The target is an ACT domain-containing protein from Micrococcales, and the sequence used here may be a single domain of it.

Target sequence: MNVGERWVVLVRGADRPGTLTALTSVFSTRGVSFESLATGAVDGDVGTIAVTFRTSTRRQQLLVRTVERLSVVRSVEVYSADDPAVRAAGVVRLPDGVAFMPPSDTTVLWSGDASAGRPVLVEGSLADVTAVVGRAREQGATMTAVMVLGV

The starting design is a 91-residue minibinder: GIKLLESIKIDVPSRGKTYYFDHLSHKTKQGKEITIALLAVYKNDKLINVFVDLLTKNLSEEDEKEAEEVHLAAPQAAIAALKAKEAELAQ

Structure prediction before any mutation:
Amino acid sequence: MNVGERWVVLVRGADRPGTLTALTSVFSTRGVSFESLATGAVDGDVGTIAVTFRTSTRRQQLLVRTVERLSVVRSVEVYSADDPAVRAAGVVRLPDGVAFMPPSDTTVLWSGDASAGRPVLVEGSLADVTAVVGRAREQGATMTAVMVLGV
Amino acid sequence: GIKLLESIKIDVPSRGKTYYFDHLSHKTKQGKEITIALLAVYKNDKLINVFVDLLTKNLSEEDEKEAEEVHLAAPQAAIAALKAKEAELAQ
């Protein structure tokens, strides 16, 4: 189990199949398990891979330096998972009769009709979306997901 | 292959966006079922982003390699399928 601060790393790689494998190999070799790995597609651009993981600042810096040197990697951006620049989307579905109420100390945009048992989409910082989804799970959410969108 | 478990459409008119949130499953060669979240983002009726995340954890090494393969391939497969559906509806 990894301990330490939560990081989000955005890796922009060459448009070829080896990038994900090279990236995950670096994590595996250093004994860092990622909490999530998401890939996005953008027309006319190199694919972006968002990796969320926990480790010490020192180990994160060493890991990032290794990733930056991979021939398939064009750039790496590092963020604390608490950095408000890290954007995320979440989806929650609450049971009938349970009102969707984001925690008062979060700043999120949301849409949908939670009063009808339909899903609610939440957008905000990763930290805020995580808190909203966490509260929804405590309230018995029947469906939850969180995805890092980037910065 | 990949099986659709659920597809949720969420409209966000204030940003001109529509989201499709899909839960997909894939049965590995060892018979383990893995789940994948896919988020397709449309702006002004054009697909602008696809995000894919692997939801199932604690897989064997063999199943994890297969899941990684699916994870890598899923965004482009999803884009191709969505574009094919758009072309069909336009006819």

The site spans target strand residues Glu35 to Thr39, neighboring helix residues Leu20 and Thr24, and a largely hydrophobic sheet surface including Val91, Leu121, Met143 and Met147. All structures and outcomes here are computed predictions, not experimental measurements.

Each candidate alters the baseline, the best design so far. Swapped residues belong to the binder, and the partners they touch belong to the target.

## Candidate 1

Asparagine goes in place of Ile10, tryptophan of both Tyr19 and Leu38, and methionine of His23. Ile10 and Tyr19 touch Leu121, Tyr19 hydrogen-bonds to Glu123, His23 meets Met143, and Leu38 grazes Met147.

Against the baseline, predicted binding is about equivalent, so the swaps are dropped. Trp19 reaches Ala89 but loses the hydrogen bond, and gains may offset losses.

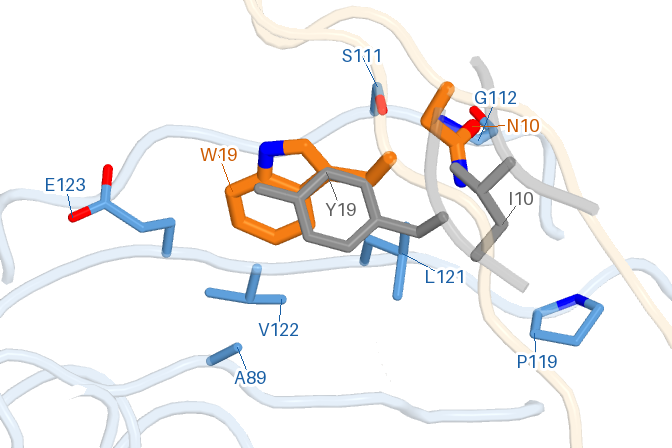
Tryptophan in place of Tyr19 and asparagine in place of Ile10 near target Ala89, Leu121 and Glu123, with old side chains gray, new ones orange and target residues blue. Throughout, dashed lines are the polar contacts of just the one model drawn; only those that persist from model to model count as bonds in the text.

## Candidate 2

Serine goes in place of Phe51, which touches Gly40 and Leu149, and phenylalanine in place of Pro75, which touches Thr39.

The change greatly helps predicted binding, and this becomes the baseline. Ser51 hydrogen-bonds to the Val148 backbone, while Phe75 covers Leu20 and Leu37 through Thr39. The binder shifts, its Val50 and Val52 pairing backbones with target Thr39 and Leu37. Less bulk at 51 may let the strands meet while Phe75 fills a hydrophobic patch, though neither swap is tested alone.

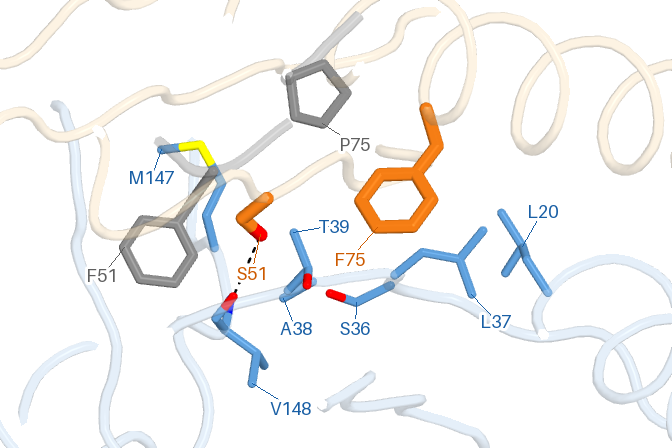
Serine in place of Phe51 and phenylalanine in place of Pro75, near target Leu20, Leu37 and Val148.

## Candidate 3

Glutamine goes in place of Val50, which pairs with Thr39, and valine in place of Asn58, which has no lasting contact.

These swaps leave modelled binding about as it is and are not kept. Gln50 retains the pairing, as suits a bond made through the backbone.

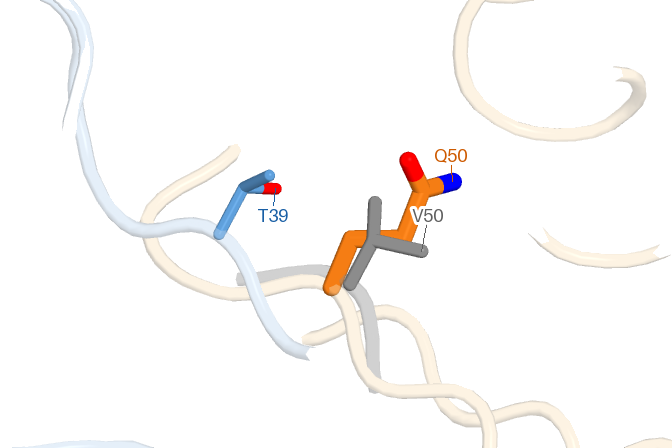
Glutamine in place of Val50, near target Thr39.

## Candidate 4

Leucine goes in place of Ile10, phenylalanine of Leu39, valine of Leu54, and methionine of Glu64. The originals contact Leu121, Met147, the Glu35 backbone and Ser33, respectively.

Predicted target engagement is greatly reduced, and the baseline stands. Phe39 reaches Ala89 and Leu149, Leu10 adds Pro119, and position 64 loses its hydrogen bond. The larger ring may crowd the sheet, but the four effects cannot be separated.

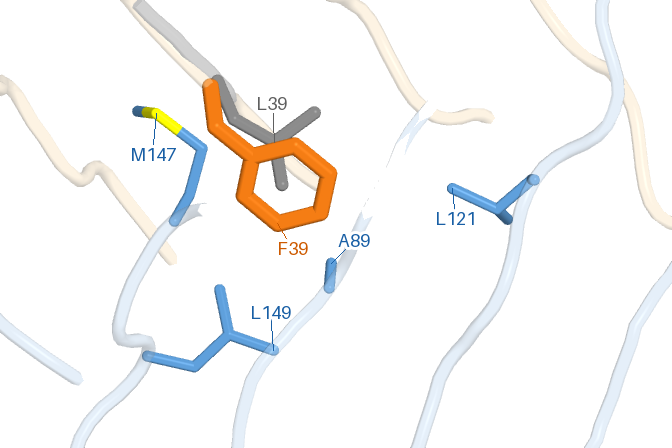
Phenylalanine in place of Leu39, near target Ala89, Met147 and Leu149.

## Candidate 5

Lysine goes in place of both Ile10, which rests on Leu121, and Arg15, which rests on Leu109.

Compared with the baseline, binding is predicted to be weaker, so neither stays. Lys10 trades Leu121 for a hydrogen bond to the Pro119 backbone, and Lys15 only brushes Leu109. Lost hydrophobic packing is a likely cost.

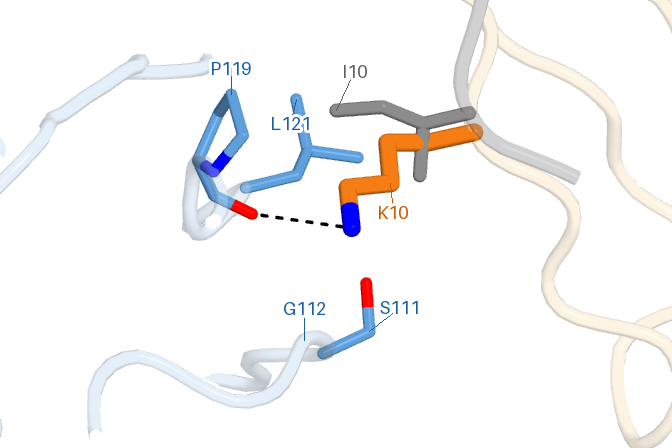
Lysine in place of Ile10, near target Pro119 and Leu121.

## Candidate 6

Isoleucine goes in place of Leu54, which pairs with Glu35, and valine in place of Glu64, which hydrogen-bonds to Ser33.

The change is roughly neutral for predicted binding and is dropped. Both bonds disappear, suggesting that neither is essential.

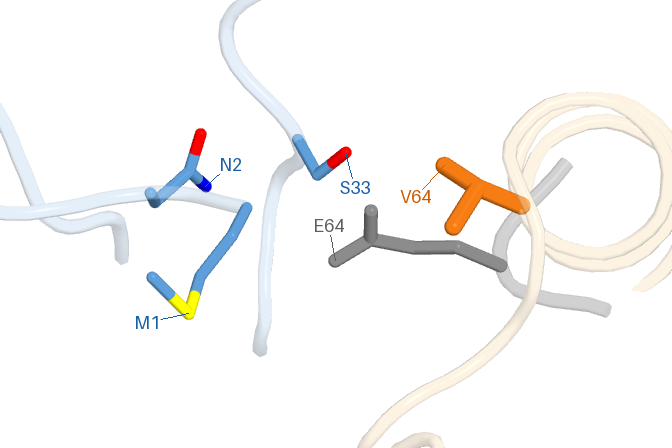
Valine in place of Glu64, near target Ser33.

## Candidate 7

Tyrosine goes in place of Asn49, histidine of both Val52 and Lys57, and threonine of Leu72. Asn49 hydrogen-bonds to the Leu149 backbone, Val52 pairs with Leu37, Lys57 grazes Glu35, and Leu72 touches Leu20 and Thr24.

Together the swaps weaken computed binding and are discarded. Tyr49 loses the hydrogen bond, Thr72 makes only glancing contacts, and binder His71 leaves target Leu37. A more loosely seated helix may contribute.

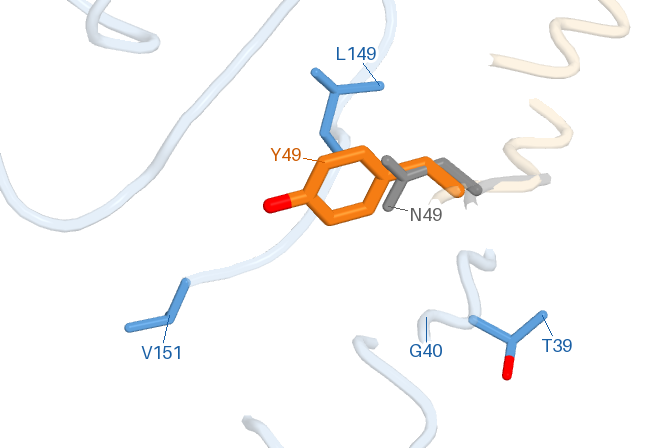
Tyrosine in place of Asn49, near target Gly40 and Leu149.

## Candidate 8

Lysine goes in place of Leu39, which lies against Met147, and histidine in place of Leu54, the backbone partner of Glu35.

Modelled engagement is reduced, so the baseline holds. His54 keeps the pairing and Lys39 touches Val146 and Met147, but binder Ser51 loses its bond to Val148. Burying a charge on this hydrophobic surface is probably unfavorable.

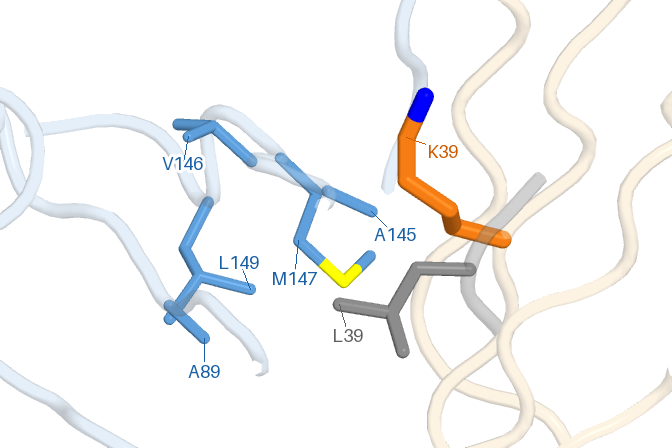
Lysine in place of Leu39, near target Val146 and Met147.

## Candidate 9

Glutamate goes in place of Ala37 and methionine in place of Asp53. Both originals touch Met147, and Asp53 hydrogen-bonds to Ser36.

Predicted binding is about equal to that of the baseline, which remains. Glu37 adds Ala145, and Met53 keeps its packing without the hydrogen bond, suggesting some tolerance for longer side chains.

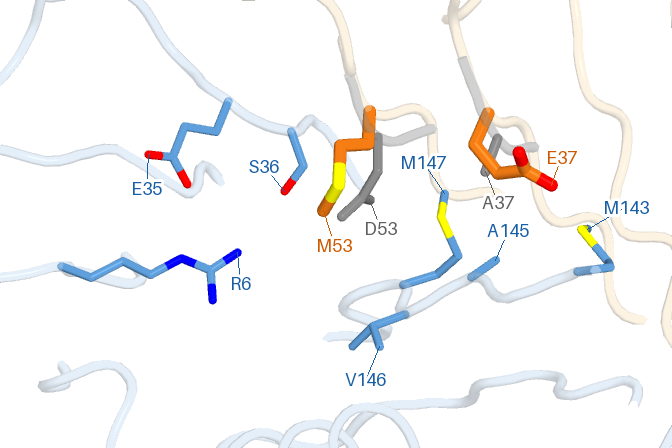
Methionine in place of Asp53 and glutamate in place of Ala37, near target Ser36, Ala145 and Met147.

## Candidate 10

Glutamate goes in place of Ile8, which touches Pro119 and Met143, and phenylalanine in place of Tyr19, which contacts Leu121 and Glu123.

The change makes little difference to computed binding and is set aside. Glu8 forms salt bridges with Arg93 and Arg118 but leaves Met143, perhaps an even trade. Phe19 keeps the packing without hydrogen-bonding.

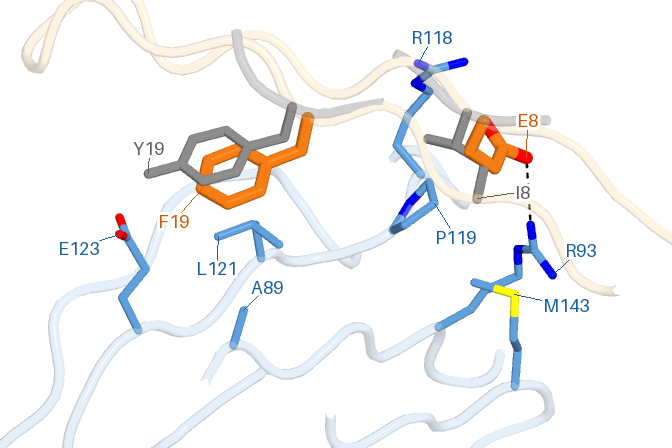
Glutamate in place of Ile8 and phenylalanine in place of Tyr19, near target Arg93, Arg118 and Glu123.

## Candidate 11

Aspartate goes in place of Glu64, which bonds to Ser33, and glutamate in place of Phe75, which covers Leu20 and Leu37 through Thr39.

The swaps weaken predicted binding and are dropped. Asp64 preserves its bond, so position 75 is the likelier cause. Glu75 hydrogen-bonds to Thr39, but that probably cannot repay placing a charge against two leucines.

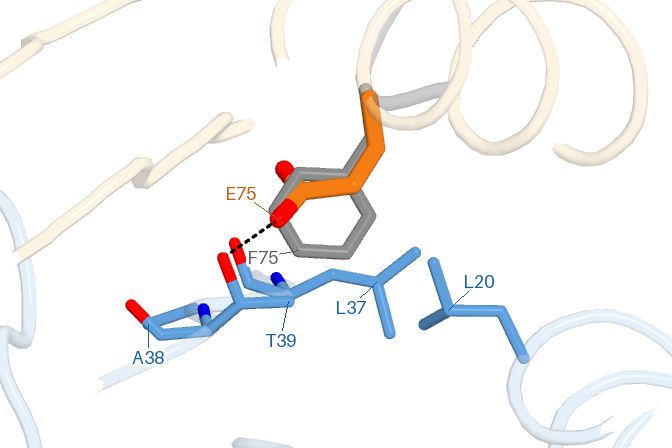
Glutamate in place of Phe75, near target Leu20, Leu37 and Thr39.

## Candidate 12

Histidine goes in place of Arg15, a loop residue touching Leu109, and phenylalanine in place of Tyr19, which meets Leu121 and Glu123.

Expected engagement is comparable, leaving the baseline unchanged. His15 scarcely reaches Leu109, and Phe19 retains both partners. The tyrosine hydroxyl again appears dispensable.

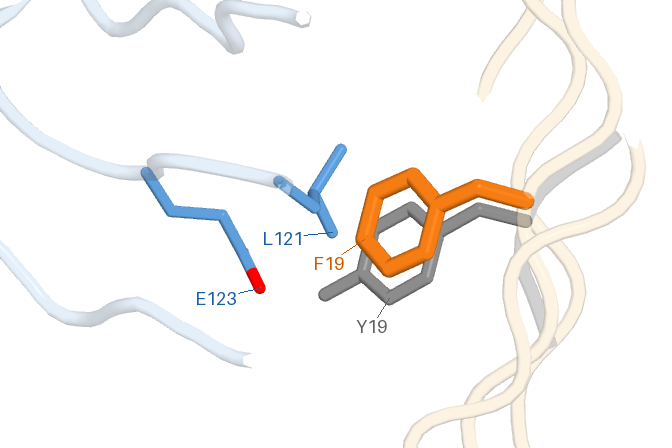
Phenylalanine in place of Tyr19, near target Leu121 and Glu123.

## Candidate 13

Alanine goes in place of Val52, which pairs with Leu37, and glutamine in place of Glu68, a helix residue touching Phe34.

Predicted binding is stronger than the baseline's, and both swaps carry forward. Ala52 keeps the pairing, while Gln68 adds Ser33 and hydrogen-bonds to the Phe34 backbone. An amide can donate a hydrogen bond where a carboxylate cannot, which may explain the gain, although the smaller Ala52 could also help.

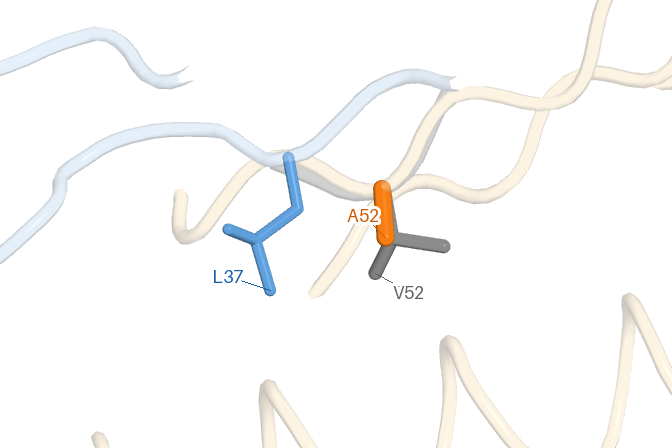
Alanine in place of Val52, near target Leu37.

## Candidate 14

Phenylalanine goes in place of His23, aspartate of Glu62, lysine of Leu72, and alanine of Leu82. Of the originals, only Leu72 now has steady partners, Leu20 and Thr24.

The change helps modelled binding, and all four swaps enter the baseline. Phe23 lies across Met143, Thr144 and Ala145, binder Phe21 exchanges Met143 and Ala145 for Leu121, and Lys72 keeps only Thr24. Fuller aromatic coverage of the sheet is a plausible reason, but no swap is isolated.

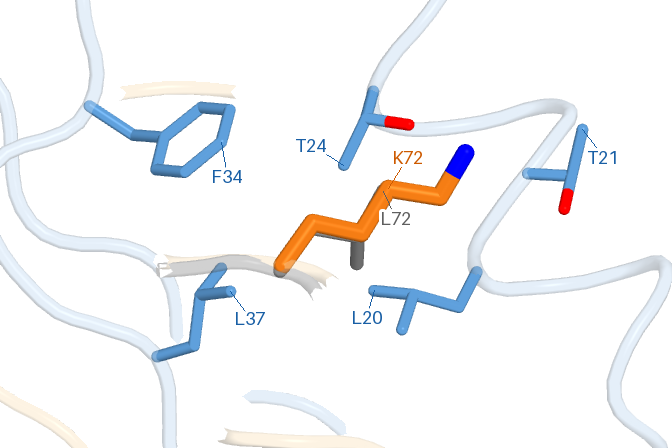
Lysine in place of Leu72, near target Leu20 and Thr24.

## Candidate 15

Methionine goes in place of Ile8, which touches Pro119 and Met143, and arginine in place of Phe21, which sits among Val91, Leu121 and Met147.

These swaps weaken expected binding and are not kept. Met8 retains only Pro119, and Arg21 leaves all three partners for Met143. Vacating that hydrophobic cluster probably costs most.

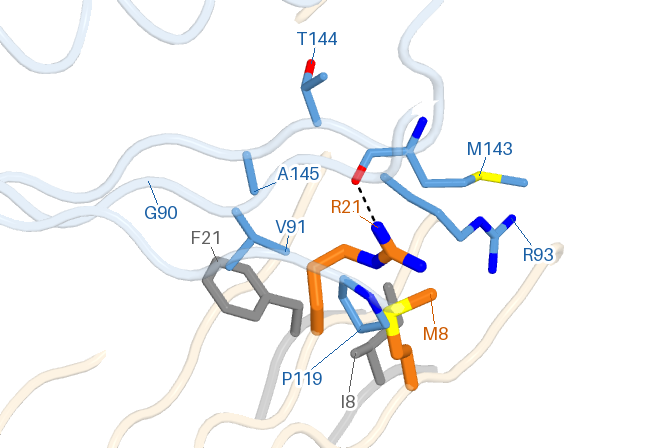
Arginine in place of Phe21 and methionine in place of Ile8, near target Val91, Pro119 and Met143.

## Candidate 16

Phenylalanine goes in place of Glu6, isoleucine of Leu38, tryptophan of Ala52, and tyrosine of His71. Glu6 forms a salt bridge with Arg93, Leu38 grazes Met147, Ala52 pairs with Leu37, and His71 touches Phe34, Ser36 and Leu37.

Computed engagement is reduced, and the baseline stays. The salt bridge vanishes, Trp52 reaches Phe34, and Tyr71 has no lasting contact. The bulky tryptophan may compete for the space His71 occupies in the baseline.

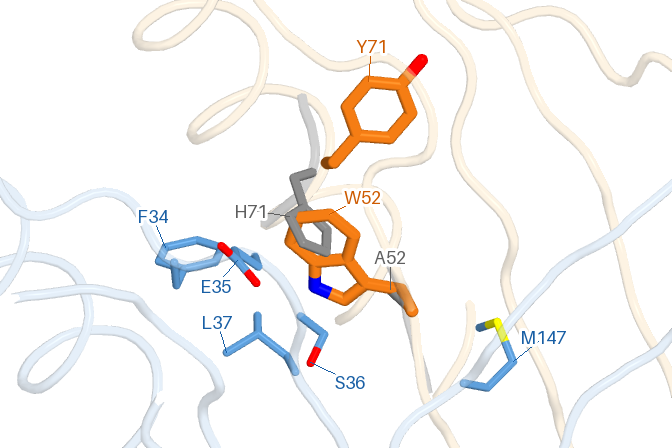
Tryptophan in place of Ala52 and tyrosine in place of His71, near target Phe34 and Leu37.

## Candidate 17

Serine goes in place of Asp53, which touches Ser36 and Met147, and asparagine in place of Gln68, which contacts Ser33 and Phe34.

Against the baseline, predicted binding is about equivalent, so neither is adopted. Ser53 hydrogen-bonds to the Val146 backbone. Asn68 preserves the Phe34 backbone bond, suggesting that either amide serves.

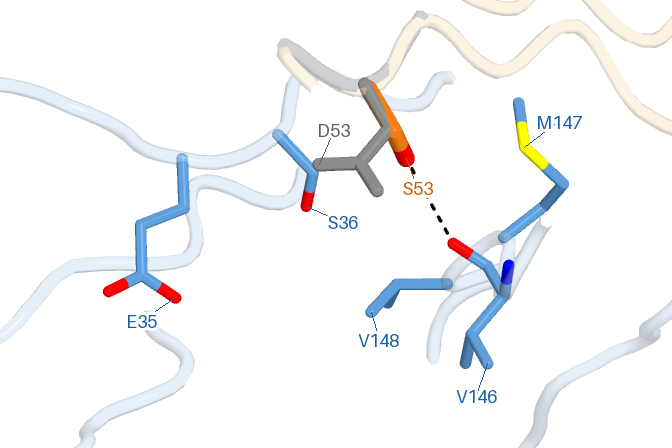
Serine in place of Asp53, near target Ser36, Val146 and Met147.

## What the predictions favor

Candidate 14 is the best overall, with predicted binding far better than the start's. It carries Phe23, Ser51, Ala52, Asp62, Gln68, Lys72, Phe75 and Ala82.

Final sequence: GIKLLESIKIDVPSRGKTYYFDFLSHKTKQGKEITIALLAVYKNDKLINVSADLLTKNLSEDDEKEAQEVHKAAFQAAIAAAKAKEAELAQ

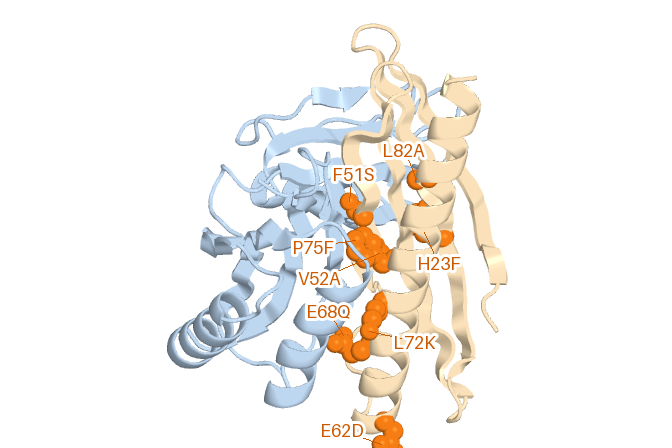
The final complex, with the target pale blue, the binder pale orange and side chains that differ from the start as orange spheres.

Because swaps come in groups, preferences at single positions are inferences. The predictions favor a binder strand, residues 48 to 54, that pairs with the target backbone from Glu35 to Ala41 and has small side chains at 51 and 52. On the binder helix, they favor phenylalanine at 75 against target Leu20 and Leu37, an amide at 68 for the Phe34 backbone, and retaining His71.

Over the target's hydrophobic sheet, they favor aromatic rings at binder positions 21 and 23 and moderate aliphatic side chains at 10 and 39. Binder positions 50, 53 and 64 tolerate some variety, and 19 accepts other aromatic rings. The predictions argue against charge at 21, 39 or 75, lysine at 10, and large rings at 39 or 52, even when such swaps create new contacts.